The target is the FAS1 domain of Arabidopsis thaliana fasciclin-like arabinogalactan protein 4: INVTAVLSSFPNLSSFSNLLVSSGIAAELSGRNSLTLLAVPNSQFSSASLDLTRRLPPSALADLLRFHVLLQFLSDSDLRRIPPSGSAVTTLYEASGRTFFGSGSVNVTRDPASGSVTIGSPATKNVTVLKLLETKPPNITVLTVDSLI

The starting antibody Fv, numbered sequentially along each chain, was: VH: DVQLQESGPSLVKPSQTLSLTCSVTGDSIEYDGWSWIRKFPGNRLEYMGYVSSDDSTRYNPSLKSRISITRDTSKNQYYLDLNSVTTEDTATYYCANHLLSYWGQGTLVTVSA VL: DIVLTQSPATLSVTPGNSVSLSCRASQSVSNILHWYQQKSHESPRLLIKYASTLESGIPSRFSGSGSGTDFTLSINSVETEDFGMYFCQQGLKFPATFGGGTKLEIK

All structures here were modelled, and every effect on binding is a prediction, not a measurement.

The first variant changed VL Tyr50 to Val in CDR-L2. The tyrosine lay against target Ala88 and Ser105 and hydrogen-bonded to target Glu94. Predicted binding was weaker than for the starting design, which remained the current lead. Valine kept only the Ala88 contact, and a new hydrogen bond from VL Thr53 to that residue's backbone did not compensate. The position probably needs the reach of the ring and its hydroxyl.

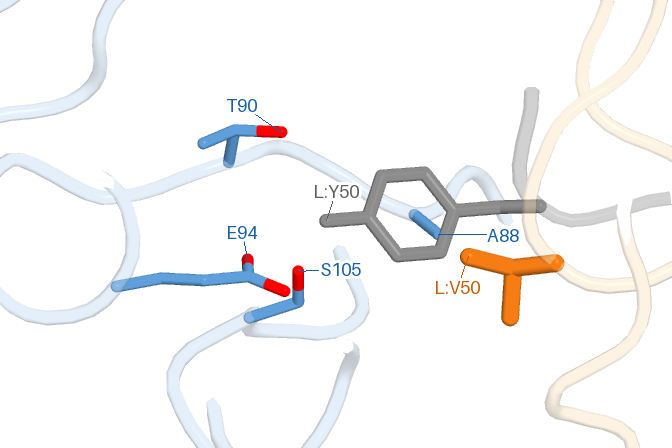
VL Tyr50 to Val near target Ala88, Glu94 and Ser105, with the old side chain in gray, the new one in orange and target residues in blue. The close-ups each come from a single predicted structure, whose polar contacts are dashed; the discussion ignores those that don't recur across predictions.

In CDR-H1, a swap of VH Asp32 to Arg replaced the salt-bridge partner of target Arg32. The result was a predicted loss, and the aspartate stayed. The new arginine sat close to the target's own, so an attraction had likely become a repulsion.

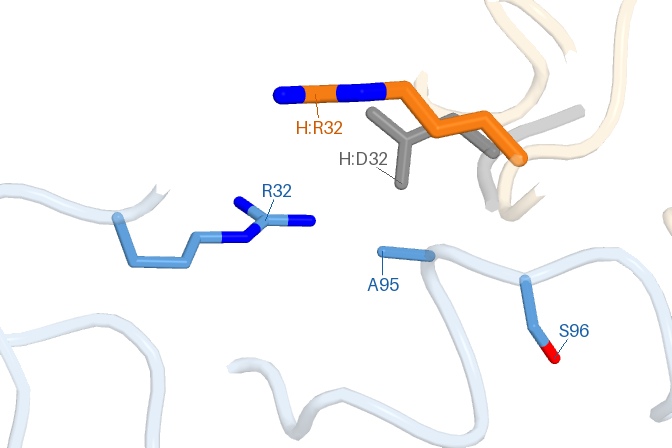
VH Asp32 to Arg, with target Arg32, Ala95 and Ser96.

The next variant combined VH His98 to Asn in CDR-H3 with VL Lys93 to Met in CDR-L3. The histidine rested on target Gly97 and Phe101, while the lysine had no lasting contact. The pair scored below the current lead and was dropped. The asparagine only grazed target Ala95, Gly97 and Phe100, and the methionine only brushed target Phe101. VL Phe94 moved against Phe101, while VH Tyr50 left target Gly97. Looser packing at VH 98 may have contributed, but the two swaps could not be separated.

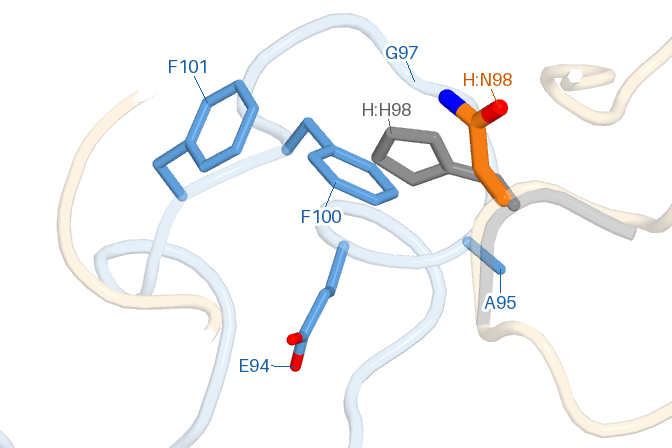
VH His98 to Asn, with target Ala95, Gly97, Phe100 and Phe101.

VH Ser52 to Phe put a large ring in CDR-H2, where the serine nestled against target Gly97. The modelled interface deteriorated sharply, and the swap was discarded. The complex could not be placed with confidence, so the reason is uncertain, but the ring may simply have lacked room so near the target backbone.

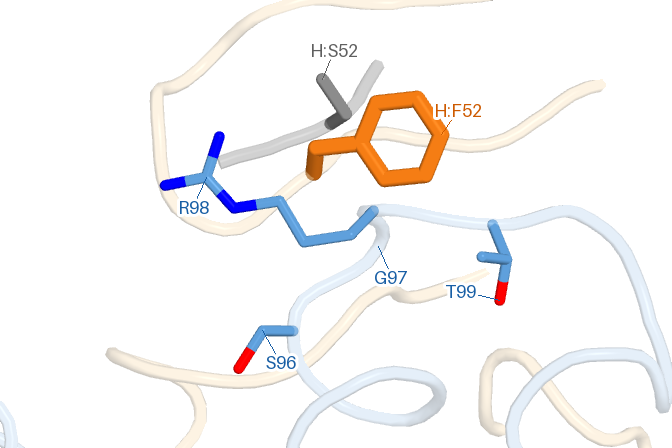
VH Ser52 to Phe beside target Ser96, Gly97 and Arg98.

VH Ser52 to Pro altered the same contact with target Gly97. Predicted binding was essentially unchanged, and serine was kept. Proline also lay against Gly97, although VL Ile32 lost touch with target Gly102. A compact side chain seemed sufficient here, even without a hydroxyl.

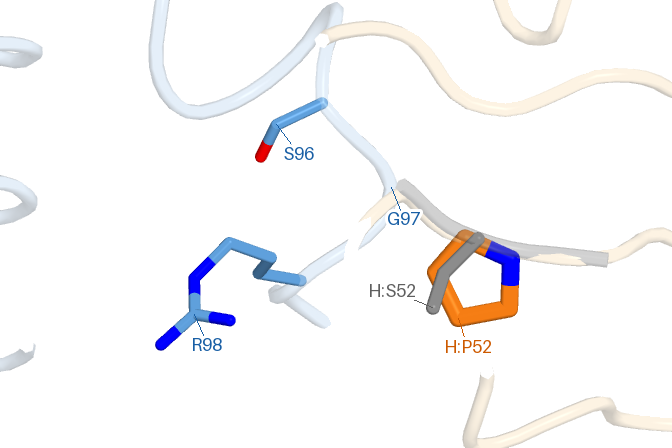
VH Ser52 to Pro beside target Ser96, Gly97 and Arg98.

A single swap, VH His98 to Ile, again removed the ring that met target Gly97 and Phe101. This gave a predicted gain and became the current lead. Isoleucine settled on target Ala95, VL Phe94 took up contact with Phe101, and VH Tyr50 came away from Gly97. Those last two shifts had also occurred in the asparagine variant, so the more likely advantage was a branched, nonpolar side chain against the alanine's methyl group.

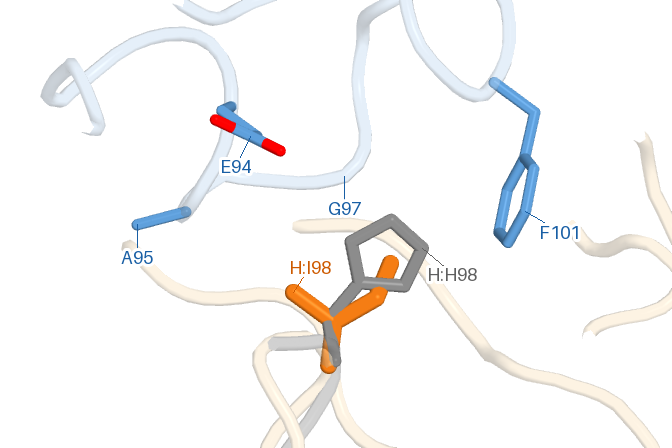
VH His98 to Ile, with target Ala95, Gly97 and Phe101.

With Ile98 in place, VH Tyr31 to Glu changed the CDR-H1 residue that leaned on Glu28, in a target helix. The variant scored far below the current lead and was set aside. The glutamate formed a salt bridge with target Arg66 but also lay near the like charge of Glu28. The salt bridge from VH Asp54 to target Arg98 disappeared, as did the contact of VL Ile32 with target Gly102. Repulsion and the loss of aromatic packing probably outweighed the new pairing.

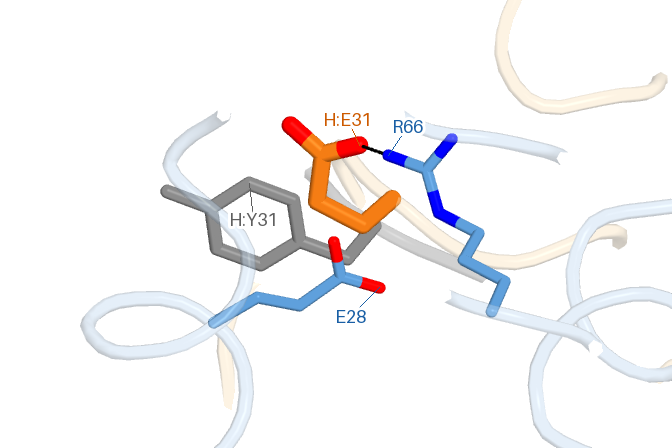
VH Tyr31 to Glu, with target Glu28 and Arg66.

The opposite charge came with VH Tyr31 to Arg, paired with VL Ala96 to Met in CDR-L3. The tyrosine had covered target Glu28, and the alanine had touched target Phe101. Predicted binding was much weaker, and neither swap was retained. The arginine lay along Glu28 and formed a salt bridge with it, but came close to the positive target Arg66. The methionine held no stable contact, and VL Ile32 and VL Phe94 lost target Gly102 and Phe101, respectively. Either swap could have been responsible, though both Tyr31 variants suggested that any charge here would meet an unfavorable neighbor.

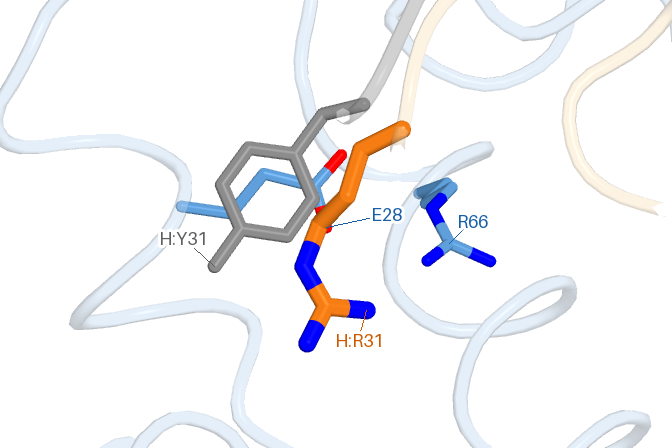
VH Tyr31 to Arg, with target Glu28 and Arg66.

VH Gly33 to Ser added a side chain where CDR-H1 made backbone-to-backbone hydrogen bonds with target Ala95 and Ser96. A large predicted loss followed, so glycine stayed. No reliable binding geometry emerged. Plausibly, the close approach of the backbones left no space for a side chain, or required a conformation that only glycine adopts easily.

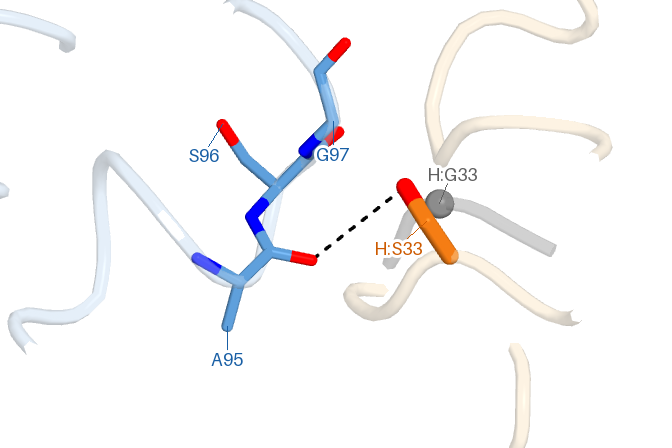
VH Gly33 to Ser, with target Ala95, Ser96 and Gly97.

VH Ser52 to Pro, at the contact with target Gly97, was then tested in the Ile98 background. It scored level with the current lead and was not adopted. Proline preserved the contact, VH Tyr50 regained Gly97, and VH Ile98 reached target Phe101 as VL Phe94 lost it. These exchanges apparently balanced out.

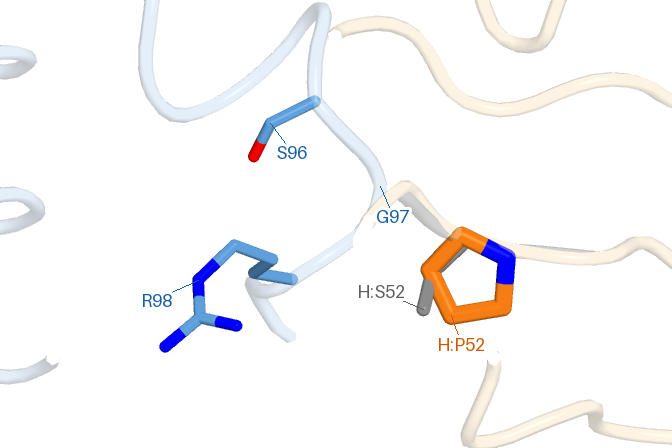
VH Ser52 to Pro in the Ile98 background, with target Ser96, Gly97 and Arg98.

Another variant joined VH Asp27 to Phe in CDR-H1 with VL Phe94 to Trp in CDR-L3. The aspartate had only skimmed target Gly31, while the VL phenylalanine sat against target Phe101. The modelled interface improved, and both swaps entered the current lead. VH Phe27 lay against target Arg32 and VL Trp94 kept the Phe101 contact, although VL Tyr50 lost a hydrogen bond to target Thr90. Aromatic rings pair well with arginine, and tryptophan offers a broader face to a neighboring ring. Either or both may have helped, since neither was tested alone.

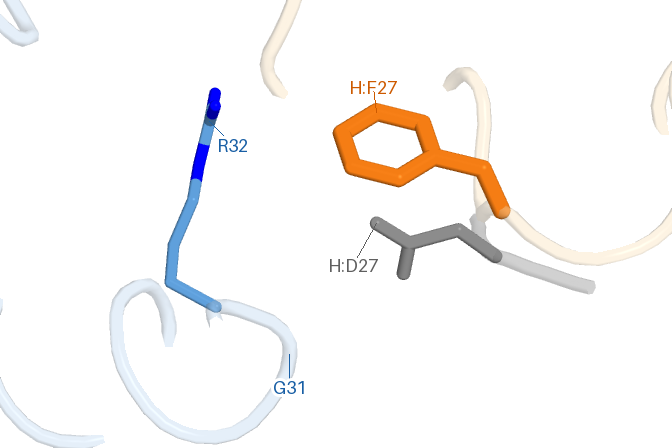
VH Asp27 to Phe, with target Gly31 and Arg32.

In CDR-L1, VL Ile32 to Asn replaced a nonpolar side chain that rested on Gly102, in a target loop. Predicted binding was stronger, and this variant became the current lead. The asparagine made only faint contact with Gly102, while VL Tyr50 gained packing against target Glu94. The contacts did not fully explain the result, but a polar residue may have suited this edge better or let the tyrosine settle.

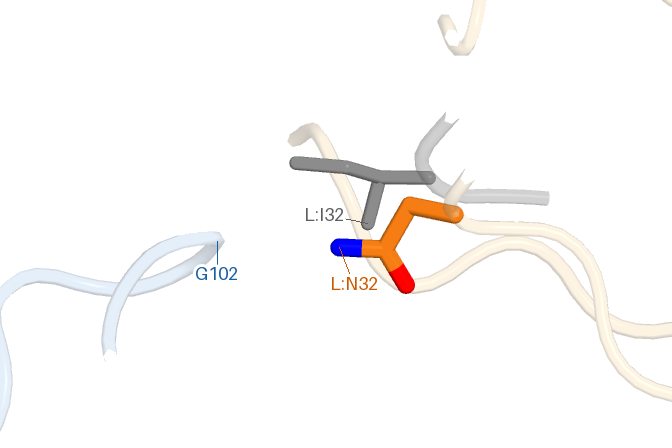
VL Ile32 to Asn beside target Gly102.

The framework swap VL Lys49 to Arg changed a residue that lightly brushed target Gln72 and Thr90. There was no appreciable predicted gain or loss, and lysine remained. Arginine just reached Thr90, consistent with a peripheral position where either positive side chain would do.

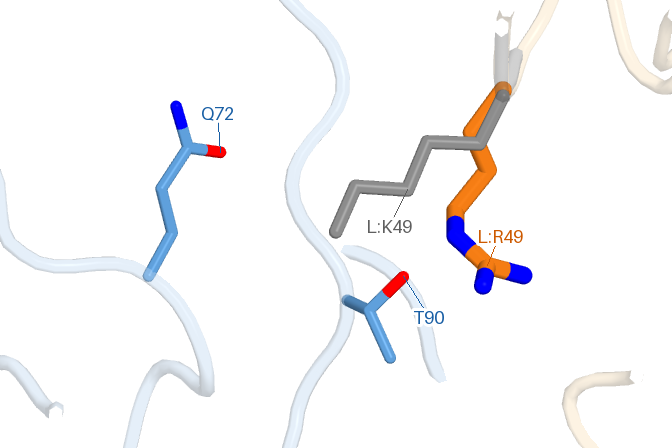
VL Lys49 to Arg, with target Gln72 and Thr90.

VH Ser52 to Pro was revisited on the current lead, where the serine still met target Gly97. The modelled interface held steady, and serine was again kept. Proline made the same contact, reinforcing the inference that size mattered more than polarity here.

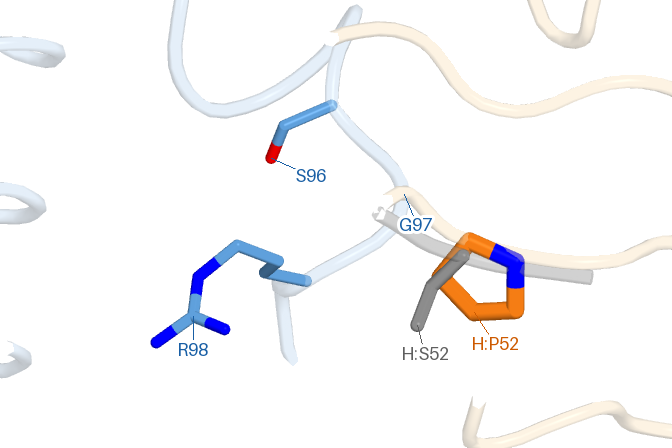
VH Ser52 to Pro in the background containing VL Asn32, with target Ser96, Gly97 and Arg98.

The best design carried VH Asp27 to Phe, VH His98 to Ile, VL Ile32 to Asn and VL Phe94 to Trp. It scored far above the starting design, and its interface was modelled with confidence.

Its sequence was: VH: DVQLQESGPSLVKPSQTLSLTCSVTGFSIEYDGWSWIRKFPGNRLEYMGYVSSDDSTRYNPSLKSRISITRDTSKNQYYLDLNSVTTEDTATYYCANILLSYWGQGTLVTVSA VL: DIVLTQSPATLSVTPGNSVSLSCRASQSVSNNLHWYQQKSHESPRLLIKYASTLESGIPSRFSGSGSGTDFTLSINSVETEDFGMYFCQQGLKWPATFGGGTKLEIK

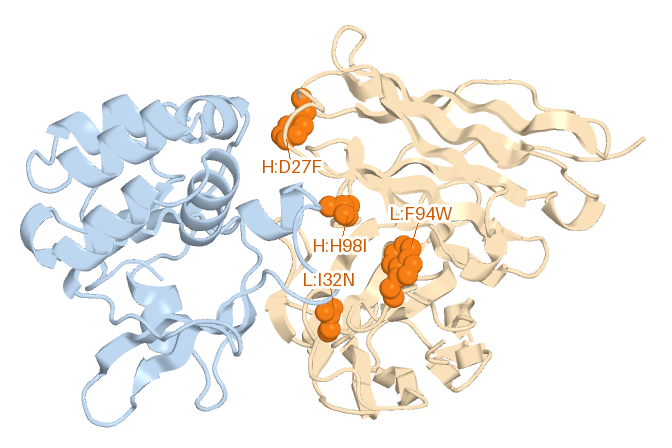
The whole final complex, with the target in pale blue, the binder in pale orange and side chains that differ from the start as orange spheres.

Overall, the predictions favored a close fit to the target's Glu94 to Arg98 stretch. That meant glycine at VH 33 for backbone bonds to Ala95 and Ser96, a compact residue at VH 52 against Gly97, and a nonpolar side chain at VH 98 on Ala95. VH Ser53, VH Asp54 and VH Leu99 also engaged this stretch, through hydrogen bonding to Ser96, a salt bridge with Arg98 and packing on Glu94 and Ala95, but were never varied.

Around that core, the models preferred an acid at VH 32 for target Arg32, tyrosine at VH 31 on target Glu28, and tyrosine at VL 50 spanning target Ala88, Glu94 and Ser105. Asparagine was favored over isoleucine at VL 32, and VH Phe27 on target Arg32 and VL Trp94 on target Phe101 were supported as a pair. The predictions argued against added bulk at VH 33 or VH 52, a shortened side chain at VL 50, a positive charge facing target Arg32, and a charged residue between target Glu28 and Arg66.